# Fitting an antibody to an acidic patch on a Roadblock domain

Carboxylates are awkward things to bind. Water surrounds them readily, and an antibody that covers them must make up for the water it displaces. Our target, a Roadblock/LAMTOR2 domain-containing protein from Chloroflexota, presents a site where aspartates and glutamates mingle with small hydrophobic side chains and an arginine.

Target: MDSKQVLTRTKAGRRFMGFMRALNRGSEQDVRGLVENDITDDALNAHSAEVWEAQLQYIRAMSGGLRVVNVIAEDEYRVVVLMQAHDNERLHVIDMAVEEDFPHRVAQFIQRLA

Starting antibody Fv: VH: EVQLVQSGRGLVRPGGSLRLSCAASGFILSFYFMSWVRQGPGMGLEWVSTISEDGSSTYYVDSVKGRFTISRDNSKDTLFLHMTSLRAEDTAVYYCAKHSVIPASPNYFRSWGQGTLVTVSS VL: DIVMTQSPSTLSASVGDRVTITCRASQSAYKWLAWYQQKPGKAPKLLMYKASTLRTGVPSRFSGSGSGTEFTLTISSLQTDDFATYYCQKYHNNQFTFGPGTKVEIK

Predicted complex (target, then binder):
Amino acid sequence: MDSKQVLTRTKAGRRFMGFMRALNRGSEQDVRGLVENDITDDALNAHSAEVWEAQLQYIRAMSGGLRVVNVIAEDEYRVVVLMQAHDNERLHVIDMAVEEDFPHRVAQFIQRLA
Amino acid sequence: EVQLVQSGRGLVRPGGSLRLSCAASGFILSFYFMSWVRQGPGMGLEWVSTISEDGSSTYYVDSVKGRFTISRDNSKDTLFLHMTSLRAEDTAVYYCAKHSVIPASPNYFRSWGQGTLVTVSS
Amino acid sequence: DIVMTQSPSTLSASVGDRVTITCRASQSAYKWLAWYQQKPGKAPKLLMYKASTLRTGVPSRFSGSGSGTEFTLTISSLQTDDFATYYCQKYHNNQFTFGPGTKVEIK
Repeated sequence: MDSKQVLTRTKAGRRFMGFMRALNRGSEQDVRGLVENDITDDALNAHSAEVWEAQLQYIRAMSGGLRVVNVIAEDEYRVVVLMQAHDNERLHVIDMAVEEDFPHRVAQFIQRLA
Repeated sequence: EVQLVQSGRGLVRPGGSLRLSCAASGFILSFYFMSWVRQGPGMGLEWVSTISEDGSSTYYVDSVKGRFTISRDNSKDTLFLHMTSLRAEDTAVYYCAKHSVIPASPNYFRSWGQGTLVTVSS
Repeated sequence: DIVMTQSPSTLSASVGDRVTITCRASQSAYKWLAWYQQKPGKAPKLLMYKASTLRTGVPSRFSGSGSGTEFTLTISSLQTDDFATYYCQKYHNNQFTFGPGTKVEIK
């Protein structure tokens, strides 16, 4: 099954695609927008907005952008996706979960090298 | 759609053993903490046991420690409760339950199985 | 360790009534409280969590409030679908504790 088709079927998948599209654009405004609008209040209480922005900016800078290689696992509220960095072709795993009730904002975002 | 389908009822004598199962569909079992919660006849709800996503951590209410074992087989999307040394006070409907997706604070039972009646009597 | 109480234990009410159920915990330093609705012969259903956050699909006539050791569930205008038993539930240190339940019956 095409990874884009898989990622457009669930709330987590759709949020993931939108989140990664904005992160891949990579401007300070795009990253600020993600943190201000797309992350749950609980996740922002655990790590400040400034920490979130710095981590996302670092991921964008070190990779040059990430493209989907394969969907490792997906359900309605969590996805684990294999990604490849544009600039150095290194593989990353993104493990993203969204809150289970509307508006399904990002509750967890974990990046690691594969 | 999230579904938790439990094994059928059990009748056991005191001192006996029984293994309950709970089959998951519509979600990836290995993403979630899972629990068993029971309810005696005419009684309220009592949490029994919780297991972490990969099974590395398990937790039990004091009254069942050493007698009950929670386990999971993530490759078959199935949760288990192995009960031994059963007592009359273990008579209850046993529910399996899926926790919320937020792992740092897994404090809500969002989806529940239909329940399995376990009767412990002579 | 943790004791949960609910009041009243049973409540008789008519359609349209405002209903308030109270849950109290013996220790004050927790903020993770959920409410469940259970009808006879059925599994419980989660209504709300974090004391006041409604689960998607729960009618807006349900509301929750409280913090620390005292929490309330309010049904602003009771409907026929709301006759059930309601349980509060607290999480602390990898343990879950339910209140004893409040049965809401038709008057």

All structures and binding effects here are computed, not measured in a laboratory. H: and L: mark the antibody's heavy and light chains, target residues have no prefix, and numbering is sequential along each chain. A script picks the replacements, and each variant is built on and compared with the best design so far, the incumbent.

## 1. H:I28K

In CDR-H1, H:I28 rests against A73 and E74 and makes a backbone hydrogen bond to D75. Lysine is predicted to bind better, and this variant becomes the incumbent.

The backbone bond survives, while the side chain moves onto D75 and H:F27 loses its packing there. A positive charge probably suits these acidic surroundings, although no salt bridge appears.

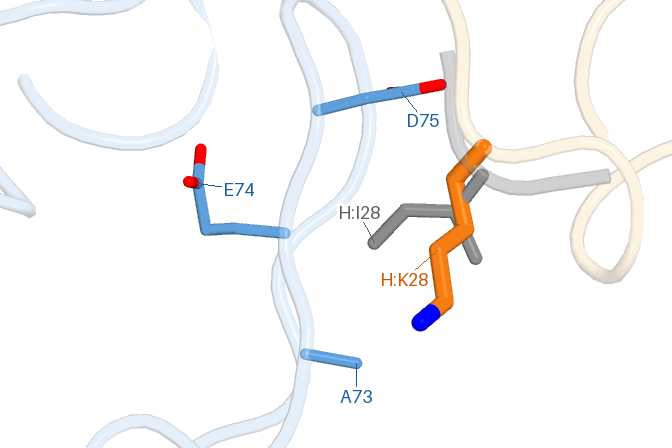
H:I28K beside A73, E74 and D75, with the old side chain gray, the new one orange and target residues blue. These views use one predicted model apiece and draw its polar contacts as dashes; the text goes by what most predictions agree on, which may be fewer bonds.

## 2. H:K28M, H:S100A, H:R110Y and L:K50W

H:K28 contacts D75, and H:S100 grazes E100. H:R110 forms salt bridges with E100 and D101, as L:K50 does with D42. The result is a large predicted loss.

The variant cannot be placed reliably on the target. Removing three positive charges is a plausible cause, but no single replacement can be blamed.

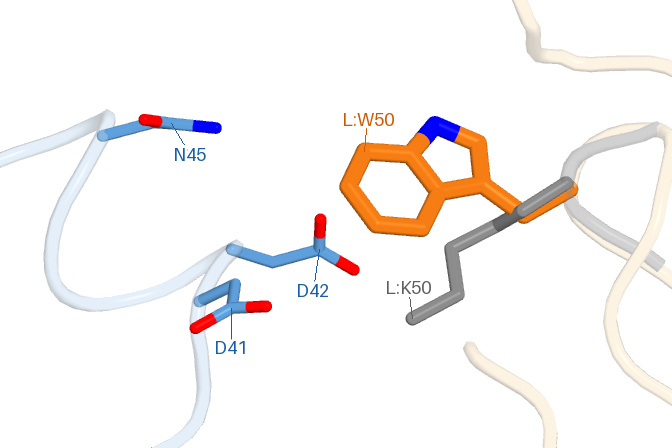
L:K50W near D41, D42 and N45, overlaid on the earlier pose.

## 3. H:F31M and H:K98L

H:F31 nestles among A73, E74, D75, R78 and V80, while H:K98 pairs with E100. This variant is predicted to bind far worse.

No convincing complex emerges. The missing aromatic ring, the missing salt bridge or both could be responsible.

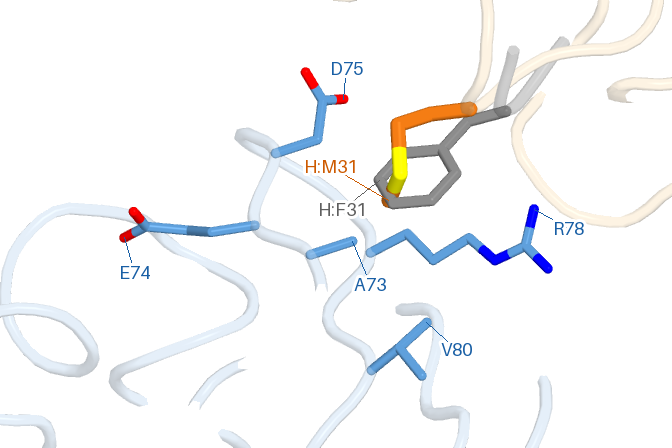
H:F31M among A73, E74, D75, R78 and V80.

## 4. H:H99G

H:H99, in CDR-H3, only brushes E100. Glycine is predicted to weaken binding, so histidine stays.

The marginal contact persists and explains nothing. Perhaps histidine helps support the loop's shape.

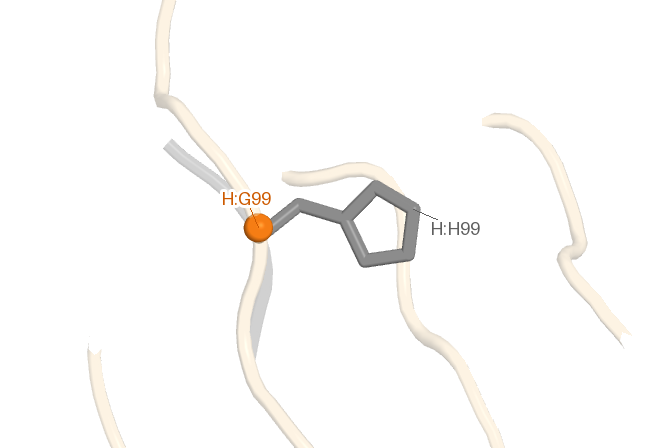
H:H99G, with no target residue close enough to draw.

## 5. H:P106L and L:Y30G

Neither H:P106 in CDR-H3 nor L:Y30 in CDR-L1 touches the target consistently. The pair brings a predicted gain and is carried forward.

The new residues also lack steady contacts, but H:S100 now hydrogen-bonds to E100. An indirect adjustment of CDR-H3, from either replacement, may be at work.

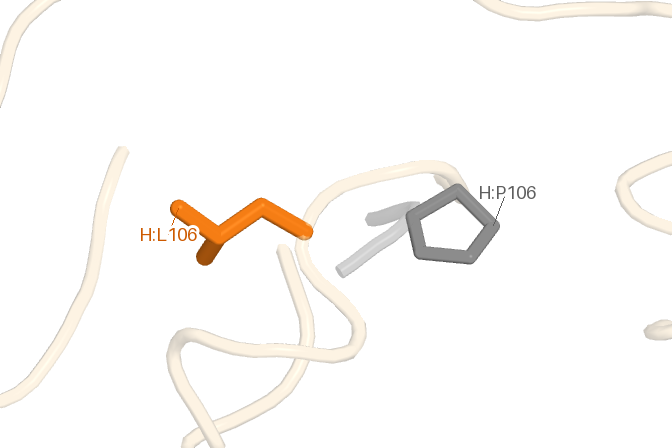
H:P106L, with the old binder overlaid on the new pose and no target residue close enough to draw.

## 6. H:Y108E, L:R55K and L:F96G

H:Y108 in CDR-H3 and L:F96 in CDR-L3 have no lasting target contact, and L:R55 in CDR-L2 skims D101. Predicted to bind better, the variant takes over as incumbent.

The replaced positions remain peripheral. However, H:V101 regains the packing against Y77 and A97 seen in the starting design, while H:S100 loses its hydrogen bond. The loop may be seating more snugly.

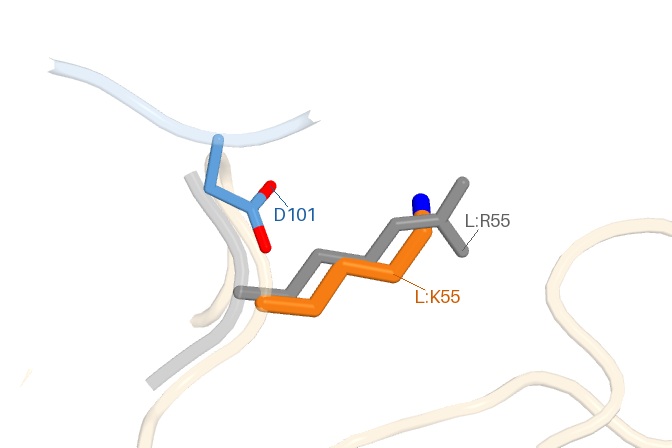
L:R55K beside D101.

## 7. H:S100G and L:K31I

H:S100 lies at the fringe of E100, and L:K31 in CDR-L1 forms a salt bridge with D42. Together the replacements give a predicted loss.

Glycine still grazes E100, but isoleucine makes no steady contact. The lost charge pair is the likelier explanation, though added loop flexibility could contribute.

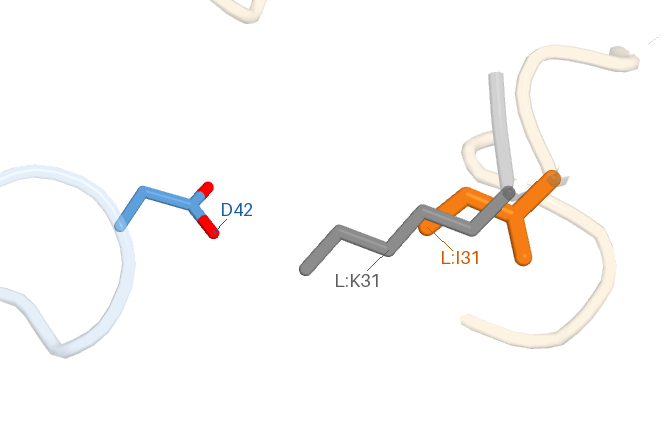
L:K31I beside D42.

## 8. L:K50I

L:K50 reaches from CDR-L2 to form its own salt bridge with D42. Isoleucine is predicted to weaken binding sharply.

The shorter, uncharged side chain hardly reaches the aspartate. Because this replacement comes alone, it is good evidence that the model favors a positive partner for D42.

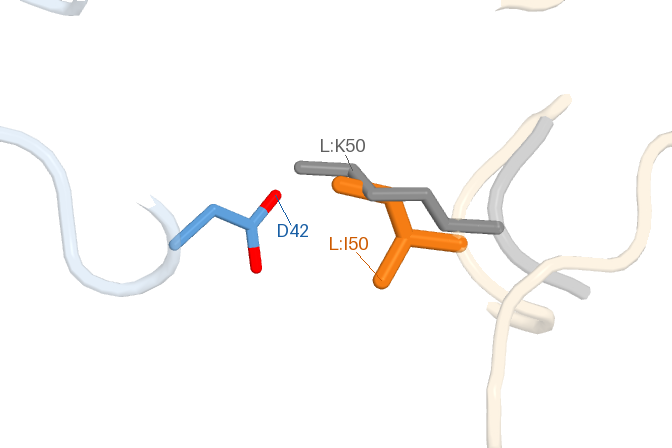
L:K50I beside D42.

## 9. L:L54R

L:L54, also in CDR-L2, makes only glancing contact with D101. Predicted binding is essentially unchanged, and the incumbent stays.

Arginine engages D101 no more than leucine does. Extra positive charge apparently offers little here without a salt bridge.

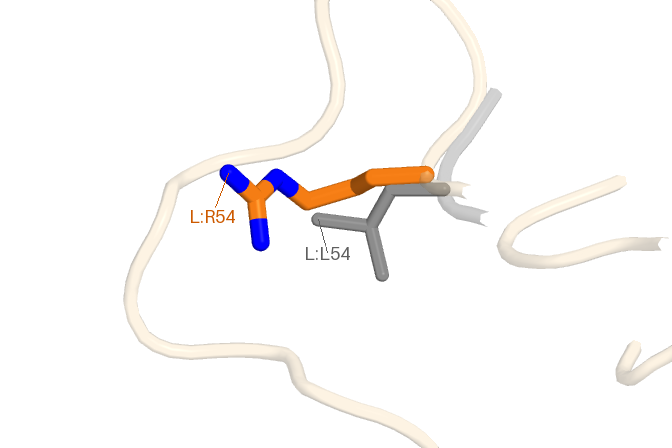
L:L54R, with no target residue close enough to draw.

## 10. H:F31Y, H:V101L and L:Y49S

H:F31 covers the patch around A73 and V80, and H:V101 fits against Y77, R78, A97 and E100. The framework residue L:Y49 leans on D101 and hydrogen-bonds to it. A large predicted loss follows.

The modelled placement is too uncertain to read contacts from. Larger side chains may crowd the heavy-chain sites, and serine may be too short to reach D101.

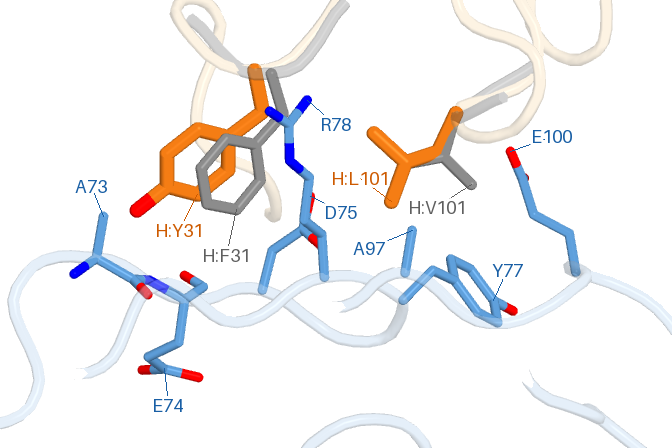
H:F31Y and H:V101L near A73, D75, Y77, R78, A97 and E100, overlaid on the earlier pose.

## 11. H:F27P, H:Y32L and L:K55R

In CDR-H1, H:Y32 packs against D75 and hydrogen-bonds to it, whereas H:F27 merely brushes it. L:K55 skims D101. The combination is predicted to bind much worse.

No dependable binding arrangement is found. Leucine lacks tyrosine's hydroxyl, and proline could distort the loop, so either might account for the loss.

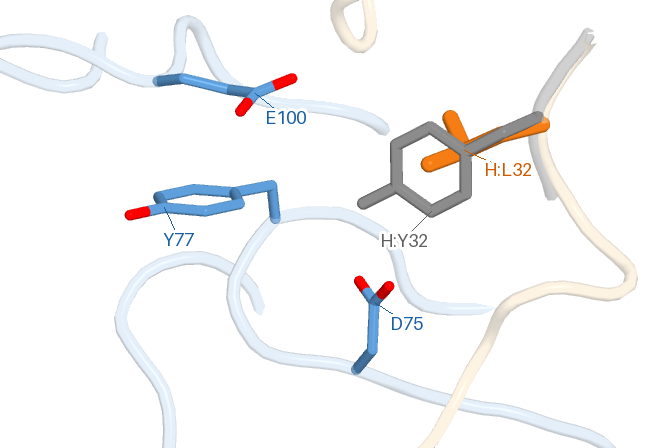
H:Y32L near D75, Y77 and E100, overlaid on the earlier pose.

## 12. H:F31E, H:K98A and H:S100Y

H:F31 lies against the target's strands, H:K98 pairs with E100, and H:S100 grazes that same glutamate. These replacements are predicted to weaken binding greatly.

The complex is again poorly defined. Possible causes include placing an acid beside E74 and D75, deleting a salt bridge and crowding CDR-H3.

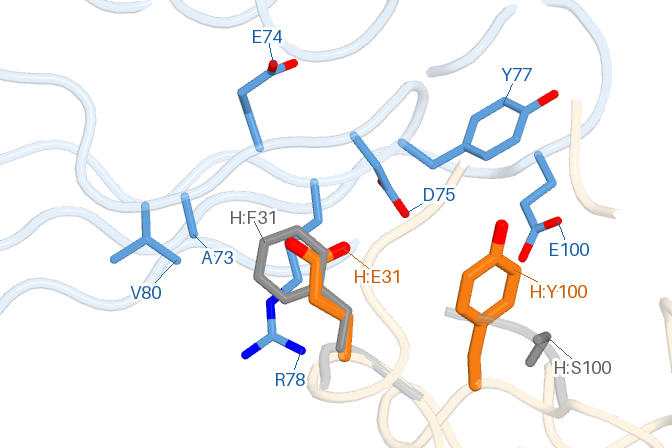
H:F31E and H:S100Y near E74, D75, Y77, R78 and E100, overlaid on the earlier pose.

## 13. H:F33S, H:I102V, H:N107G and L:K55R

H:I102 in CDR-H3 rests on A107, and L:K55 lightly touches D101. H:F33 in CDR-H1 and H:N107 in CDR-H3 have no steady target partner. The set yields a predicted gain and joins the incumbent.

Valine keeps the A107 contact, and the other positions remain marginal, so the contacts do not explain the improvement. The presence of L:K55R here suggests that it was not the main problem in variant 11.

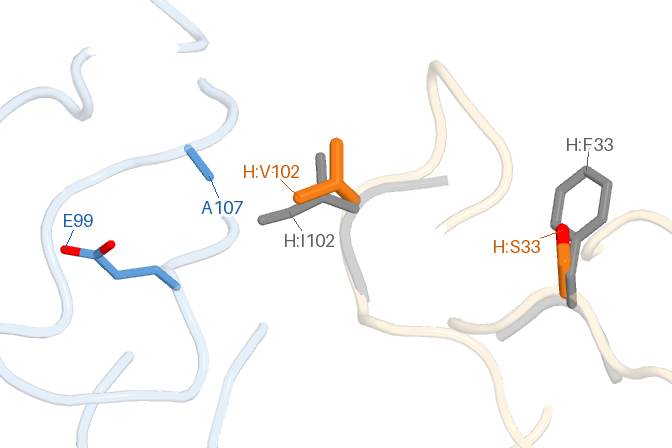
H:I102V and H:F33S, shown with E99 and A107.

## 14. H:F31D

Besides packing among the strand residues, H:F31 makes a backbone hydrogen bond to R78. With aspartate here, the antibody is predicted to bind far worse.

No trustworthy pose remains. Aspartate probably gives up the ring's broad packing while repelling E74 and D75. Methionine, tyrosine and glutamate also appear in large predicted losses, but only this variant isolates the position.

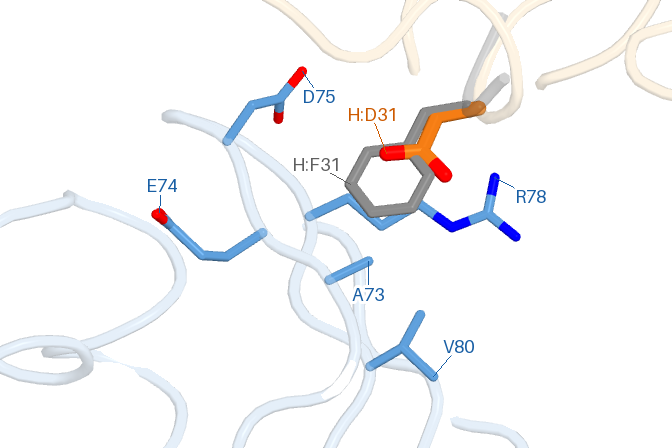
H:F31D among A73, E74, D75, R78 and V80, overlaid on the earlier pose.

## What this target wants

Variant 13 is the best design overall and is predicted to bind far better than the start. It carries H:I28K, H:F33S, H:I102V, H:P106L, H:N107G, H:Y108E, L:Y30G and L:F96G, with L:R55 restored.

Final sequence: VH: EVQLVQSGRGLVRPGGSLRLSCAASGFKLSFYSMSWVRQGPGMGLEWVSTISEDGSSTYYVDSVKGRFTISRDNSKDTLFLHMTSLRAEDTAVYYCAKHSVVPASLGEFRSWGQGTLVTVSS VL: DIVMTQSPSTLSASVGDRVTITCRASQSAGKWLAWYQQKPGKAPKLLMYKASTLRTGVPSRFSGSGSGTEFTLTISSLQTDDFATYYCQKYHNNQGTFGPGTKVEIK

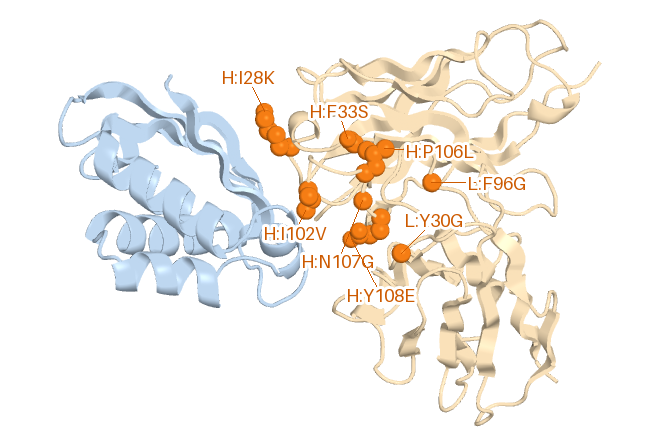
The final complex, with the target pale blue, the antibody pale orange and side chains that differ from the start as orange spheres.

The predictions favor a hydrophobic core flanked by well-placed polar partners. The clearest cases are phenylalanine at H:31, lysine at L:50 opposite D42, and lysine at H:28 beside D75.

Combined replacements suggest, less directly, keeping the positive charges of H:K98, H:R110 and L:K31, the hydrogen-bonding tyrosines H:Y32 and L:Y49, and the compact H:V101. A branched hydrophobic residue at H:102 covers A107. H:E53 pairs with R78 and L:T56 hydrogen-bonds to D101, though neither is tested.

The predictions disfavor an acid at H:31, glycine at H:99, and hydrophobic residues in place of salt-bridging ones. They favor preserving the central contacts and exploring nearby loop positions with little direct target contact, where most of the retained replacements lie.